The target was a bacterial methylmalonyl-CoA epimerase.

Target sequence: MSIKLSHIAIACPQIHEVAEKLRAISLEIESKHEVPTEKVRVAMLPLQVSSGVCIELLEPQTSDSPISKFLEKKPQGGIHHLSFEVKGIEDWAKKLENAGMAILPPGIRKAARGKALFIHPKSFGGVLVELEEIEHP

Starting minibinder: GESEFEKFLREAGGFPDSPEELAEMEEEFKKVIARAKEILAAGATEEAIEEVQQLMLNFFLAFLF

All structures and binding outcomes here were computed predictions, not measurements.

## Design 1: L64A

L64A was a predicted gain for binding. The leucine, in the binder's tail, had touched target L104, H120, P121 and L128; alanine kept only P121. The smaller residue may have let its neighbours settle, since binder L61, F63 and F65 gained contacts with target L128, K69 and H80, respectively. This became the parent sequence.

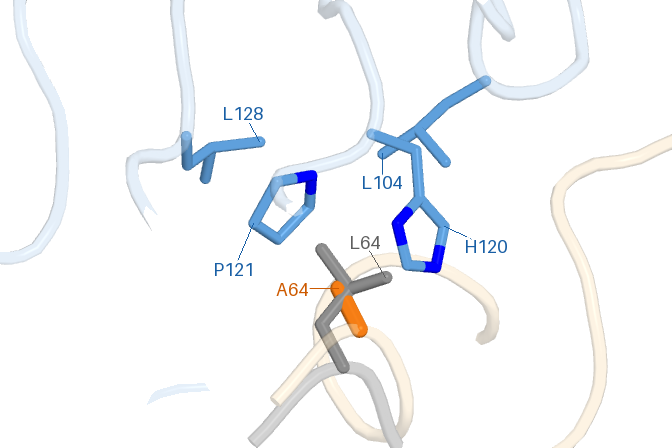
L64A beside target L104, H120, P121 and L128, with the old side chain gray, the new orange and target residues blue. Each close-up shows one of several predicted models, with close polar atoms joined by dashes; the discussion ignores those that don't recur across predictions.

## Design 2: E50Y/A64L/F65I

E50Y/A64L/F65I was predicted to be highly detrimental to binding relative to the parent sequence. In helix 3, Y50 reached target T37 but could not keep glutamate's salt bridge to K110. In the tail, I65 lost target F70, and L64 only grazed H120 and P121. Any of these could have contributed, and none was kept.

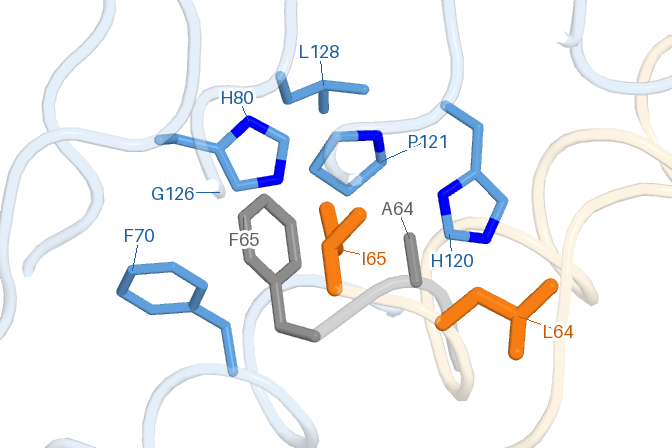
F65I and A64L with target F70, H80, H120, P121, G126 and L128.

## Design 3: E21D/F59L/F60R

Carrying E21D/F59L/F60R, the binder was expected to bind better. In helix 2, D21 preserved the salt bridge to target K73. In helix 3, R60 lay against target P105 as phenylalanine had, and position 59 still made no lasting contact. The contacts did not explain the gain, and all three mutations were carried forward.

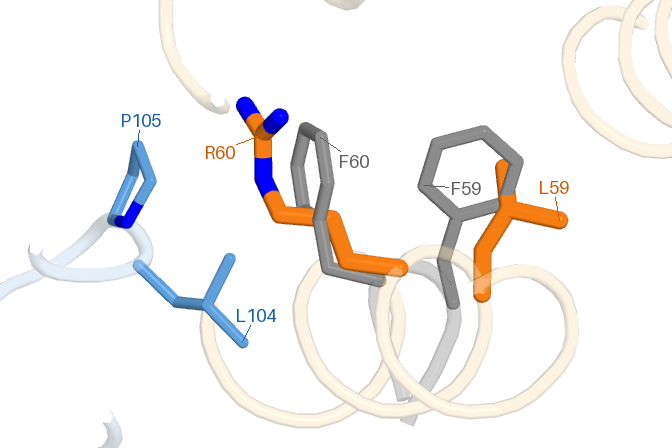
F60R and F59L with target L104 and P105.

## Design 4: A64I

The A64I variant was predicted to bind about as well as the parent sequence. Isoleucine added target L104 and H120 to alanine's P121 contact, but binder F65 lost P121, perhaps cancelling the benefit. Alanine stayed.

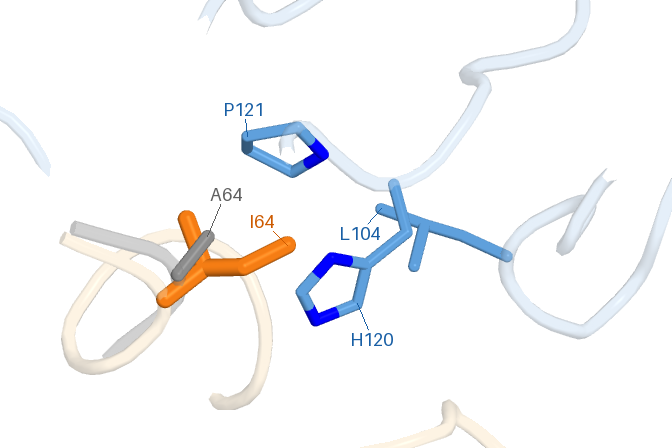
A64I with target L104, H120 and P121.

## Design 5: A62S

Here A62S lowered predicted binding. Alanine in helix 3 had rested against target P66 and K69. Serine kept only K69, which binder F63 no longer touched. A hydroxyl may have suited the nonpolar proline ring poorly, and the mutation was dropped.

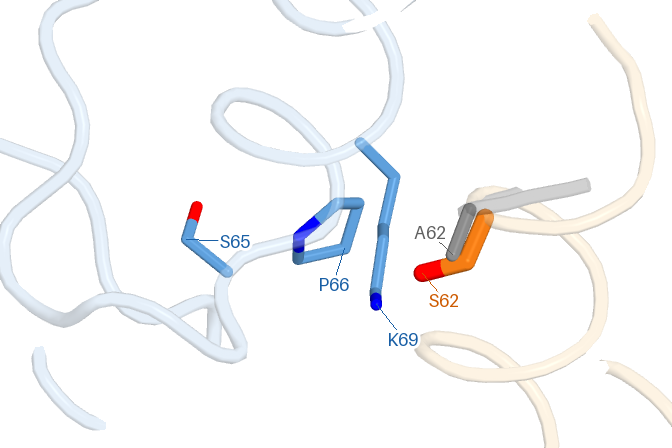
A62S with target S65, P66 and K69.

## Design 6: Q53Y

Q53Y gave a far poorer predicted binder than the parent sequence. Like glutamine, tyrosine met target P106 from helix 3, while binder F63 lost target K69. These small shifts did not explain so large a loss. Glutamine stayed.

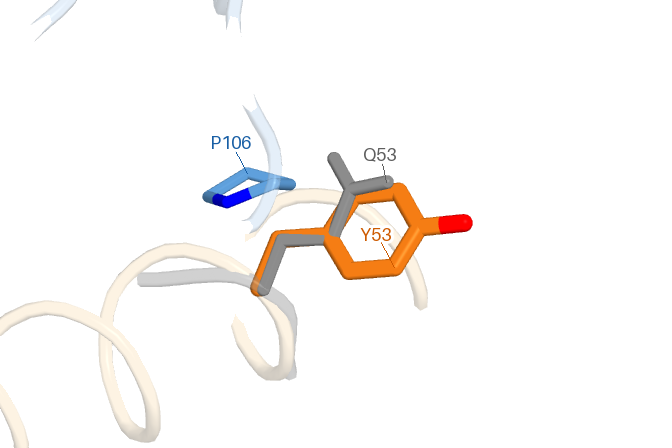
Q53Y with target P106.

## Design 7: E11L/Q54F/A64L

E11L/Q54F/A64L was a computed loss for binding. Position 11 in helix 1 still skimmed target P105, and position 54 in helix 3 still met target T37. L64 reclaimed its original contacts, while binder L61 lost target L128 and binder F65 lost target H80. This partial reversal of design 1 suggested, without isolating it, a cost from L64. The set was discarded.

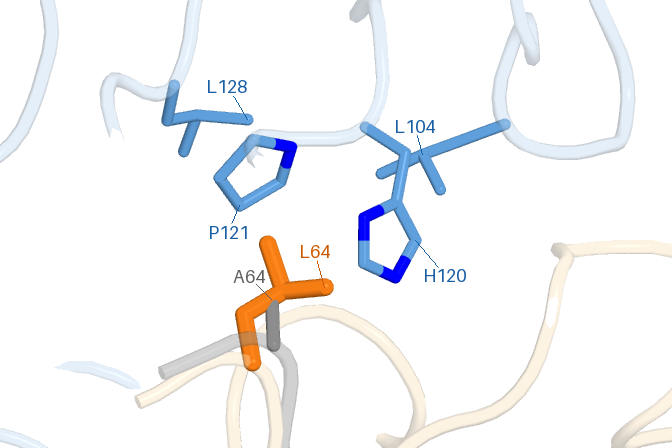
A64L with target L104, H120, P121 and L128.

## Design 8: E50Q/N58K/F65W

E50Q/N58K/F65W was expected to be severely detrimental to binding. No reliable bound arrangement emerged, so only the old contacts offered clues. E50Q removed the charge that had paired with target K110, N58K replaced a hydrogen-bond partner of the target T37 backbone, and F65W enlarged a ring nestled among target F70, H80, P121 and L128. The parent sequence stood.

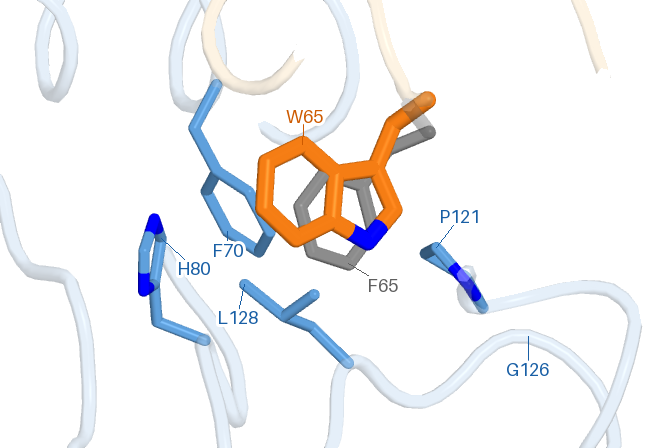
F65W with target F70, H80, P121, G126 and L128.

## Design 9: Q53W/N58H/R60L

With Q53W/N58H/R60L, the binder was modelled to bind far worse. Along helix 3, W53 touched target P105 as well as P106, H58 added a hydrogen bond to target E38, and L60 stayed on target P105. Binder Q54 shifted from target T37 to E38. The added contacts left the loss unexplained, although design 6 had also paired an aromatic residue at 53 with a large decline. Nothing was retained.

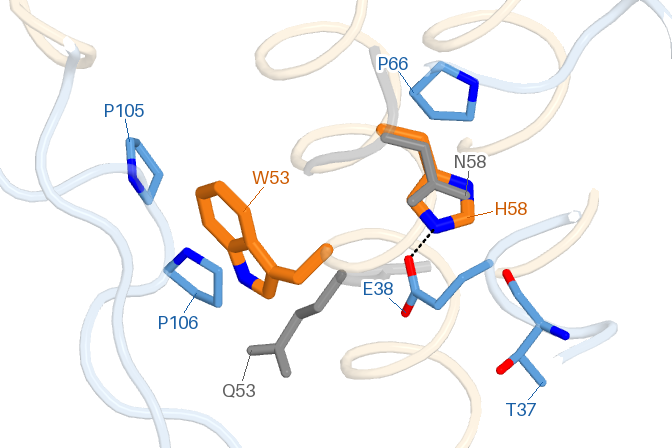
N58H and Q53W with target T37, E38, P66, P105 and P106.

## Design 10: M56F

The M56F variant bound about equally in the prediction. Methionine in helix 3 had no persistent target contact in the parent sequence, and phenylalanine made none either, which plausibly explained the tolerance. Methionine remained.

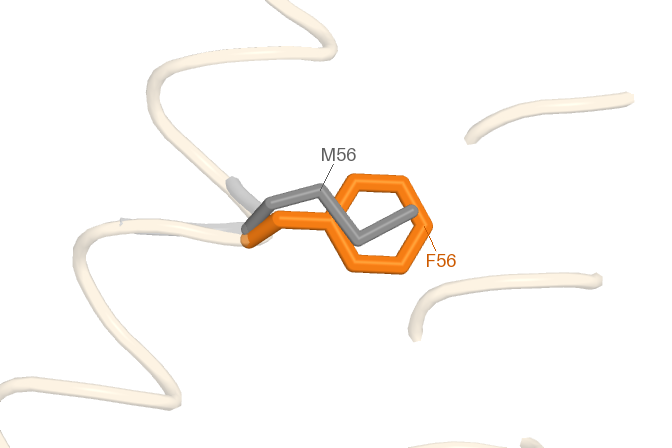
M56F, with no target residue near enough to draw.

## Design 11: F15Q

Here F15Q kept predicted binding steady. In the loop after helix 1, phenylalanine had brushed target H120, whereas glutamine formed a backbone hydrogen bond with target K73. Binder D17 replaced D21 as that lysine's salt-bridge partner, and binder E24 lost its bridge to target K69. The exchanges apparently balanced, and F15Q was not adopted.

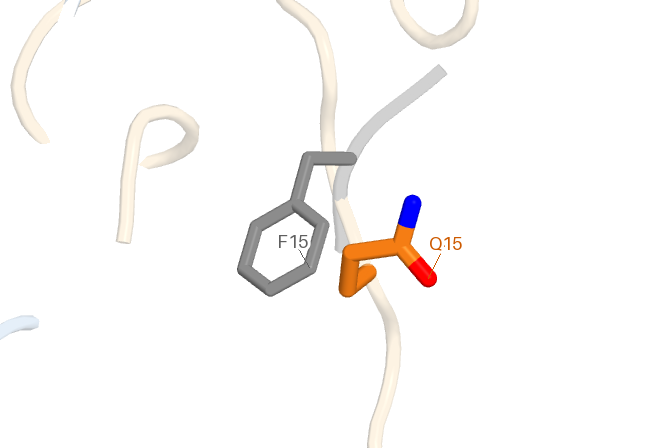
F15Q, with the old binder laid onto the new pose and no target residue near enough to draw.

## Design 12: E11Q/L57Q/F65Y

E11Q/L57Q/F65Y yielded a much weaker predicted binder, whose placement on the target was uncertain. Binder E11 had been peripheral, but L57 had packed against target L104, R109 and F118, a largely nonpolar contact that glutamine might not sustain. F65Y also added a hydroxyl to the closely surrounded terminal ring. The effects could not be separated, and all three mutations were dropped.

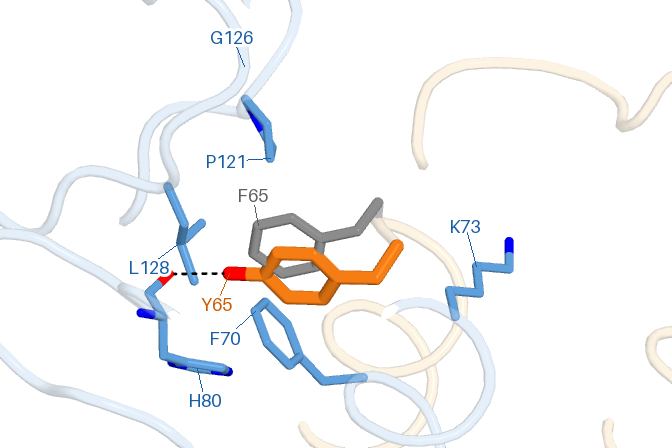
F65Y with target F70, K73, H80, P121, G126 and L128.

## Design 13: A62L/F63M/F65M

A62L/F63M/F65M was a large predicted loss for binding. With no dependable model of the complex, explanations remained tentative. Leucine might have crowded target P66 and K69 where alanine had fitted, while flexible methionines replaced the rings that had met target K69 and the pocket around F70. The parent sequence was unchanged.

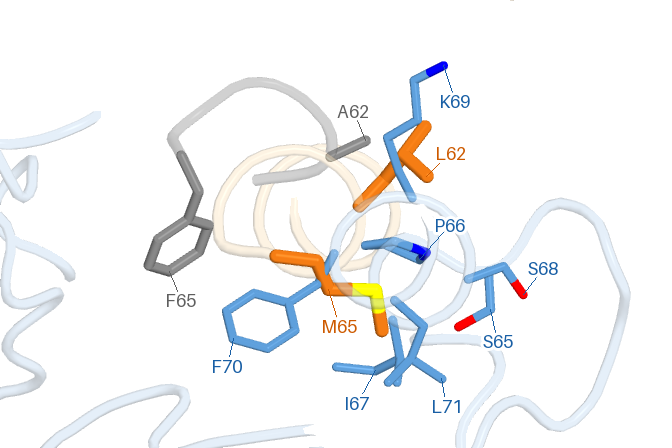
F65M and A62L, laid onto the earlier design's pose, with target S65, P66, I67, S68, K69, F70 and L71.

## Design 14: I33E/R60F/A62S

Relative to the parent sequence, I33E/R60F/A62S was computed to be detrimental to binding. Position 33 in helix 2 engaged the target neither before nor after. F60 added target L104 to its P105 contact, and S62 retained target P66 and K69, but binder F65 lost target H80 and L128. A62S had been unfavourable alone and may have contributed, even with P66 still in contact. The set was rejected.

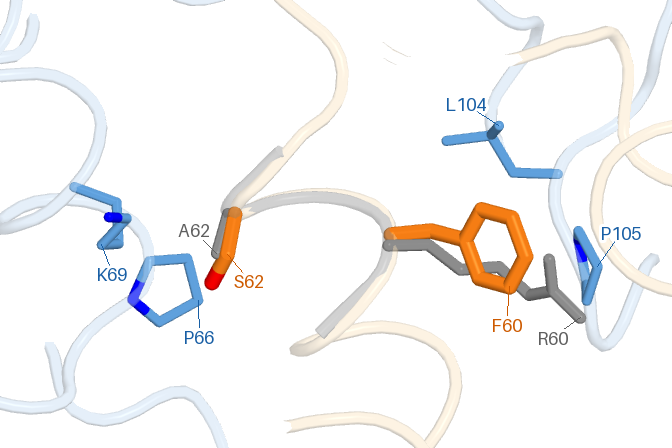
A62S and R60F with target P66, K69, L104 and P105.

## Design 15: L57F

Carrying L57F, the binder was predicted to bind far worse. Phenylalanine met the same target residues as leucine: L104, R109 and F118. However, a helical turn to either side, binder Q53 lost target P106 and binder L61 lost target F118. The bulkier ring probably disturbed its neighbours' fit. Leucine stayed.

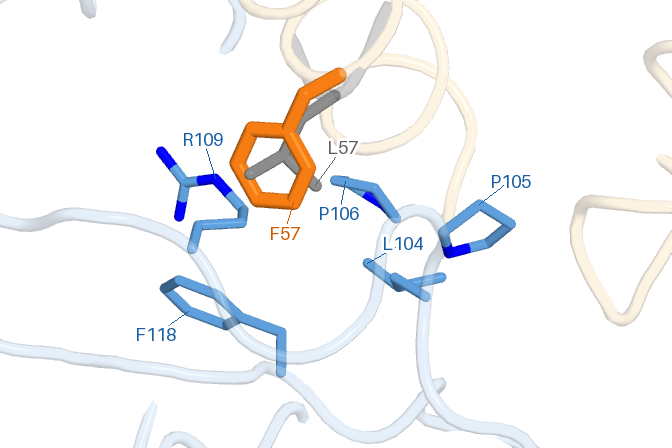
L57F with target L104, P105, P106, R109 and F118.

## Design 16: F15P

The F15P variant was expected to bind the target better. A glancing contact with target H120 gave way to a backbone hydrogen bond with target K122, and binder A12 settled against target L104 and P105. Proline restricts the backbone and may have held the loop in a useful shape that phenylalanine and glutamine did not. F15P joined the parent sequence.

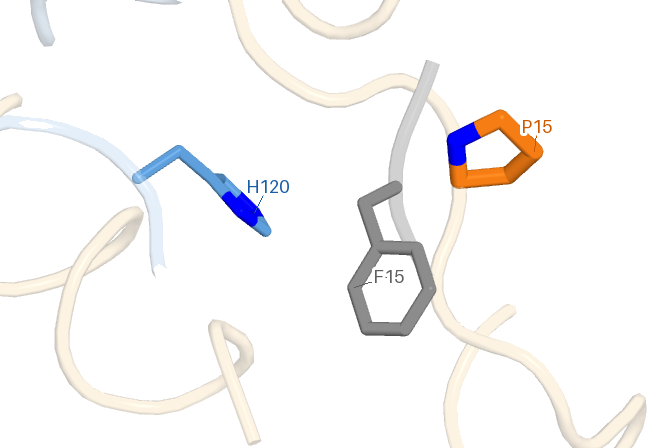
F15P with target H120.

## Design 17: A64M

Here A64M lowered computed binding. Alanine had touched target H120 and P121; methionine touched L104, P121 and L128. Meanwhile, binder A12 and P15 lost their newly gained contacts, suggesting that the long side chain competed with the loop. Leucine had also reached target L128 in the starting design, whereas the tolerated isoleucine had not, so reach may have mattered more than bulk. Alanine was kept.

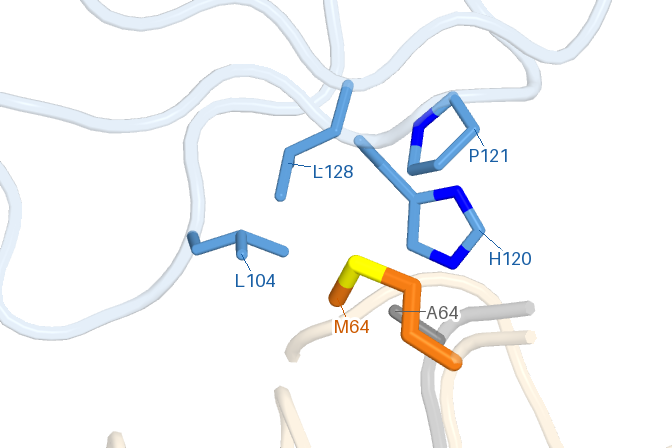
A64M with target L104, H120, P121 and L128.

## What the predictions favoured

Design 16, carrying F15P/E21D/F59L/F60R/L64A, was the best overall. Its interface was confidently modelled, and it was predicted to bind far better than the start.

Final sequence: GESEFEKFLREAGGPPDSPEDLAEMEEEFKKVIARAKEILAAGATEEAIEEVQQLMLNLRLAFAF

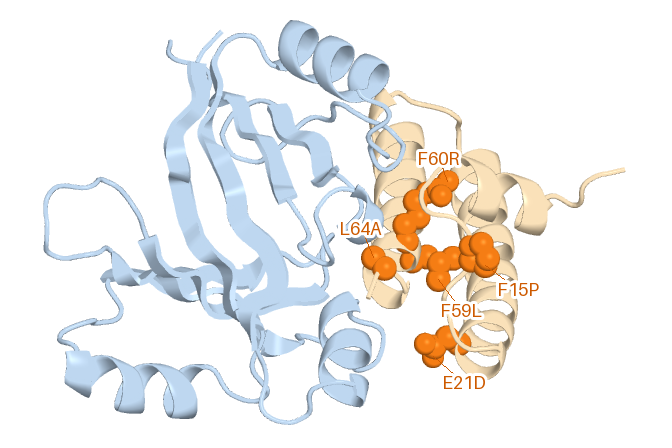
The final complex, with the target pale blue, the binder pale orange and side chains differing from the start as orange spheres.

Helix 3 and the tail carried the interface. The predictions favoured leucine at binder position 57, which together with L61 covered target L104 and F118, and phenylalanine at 65, against target F70, H80, P121 and L128. Alanine suited binder positions 62 and 64, although isoleucine was tolerated at 64, and proline suited the loop at 15.

Polar residues surrounded this core. Binder Q53 lay on target P106, and binder N58 hydrogen-bonded to the target T37 backbone. The binder's acidic D21 and E24 faced the target's K69/K73 patch, while its E46 and E50 paired with target K110.

The predictions argued against aromatic residues at binder positions 53 and 57, serine at 62, and leucine or methionine at 64. Every design replacing F65 also fared far worse, though always alongside other mutations. Overall, they favoured side chains that fitted this target without displacing their neighbours.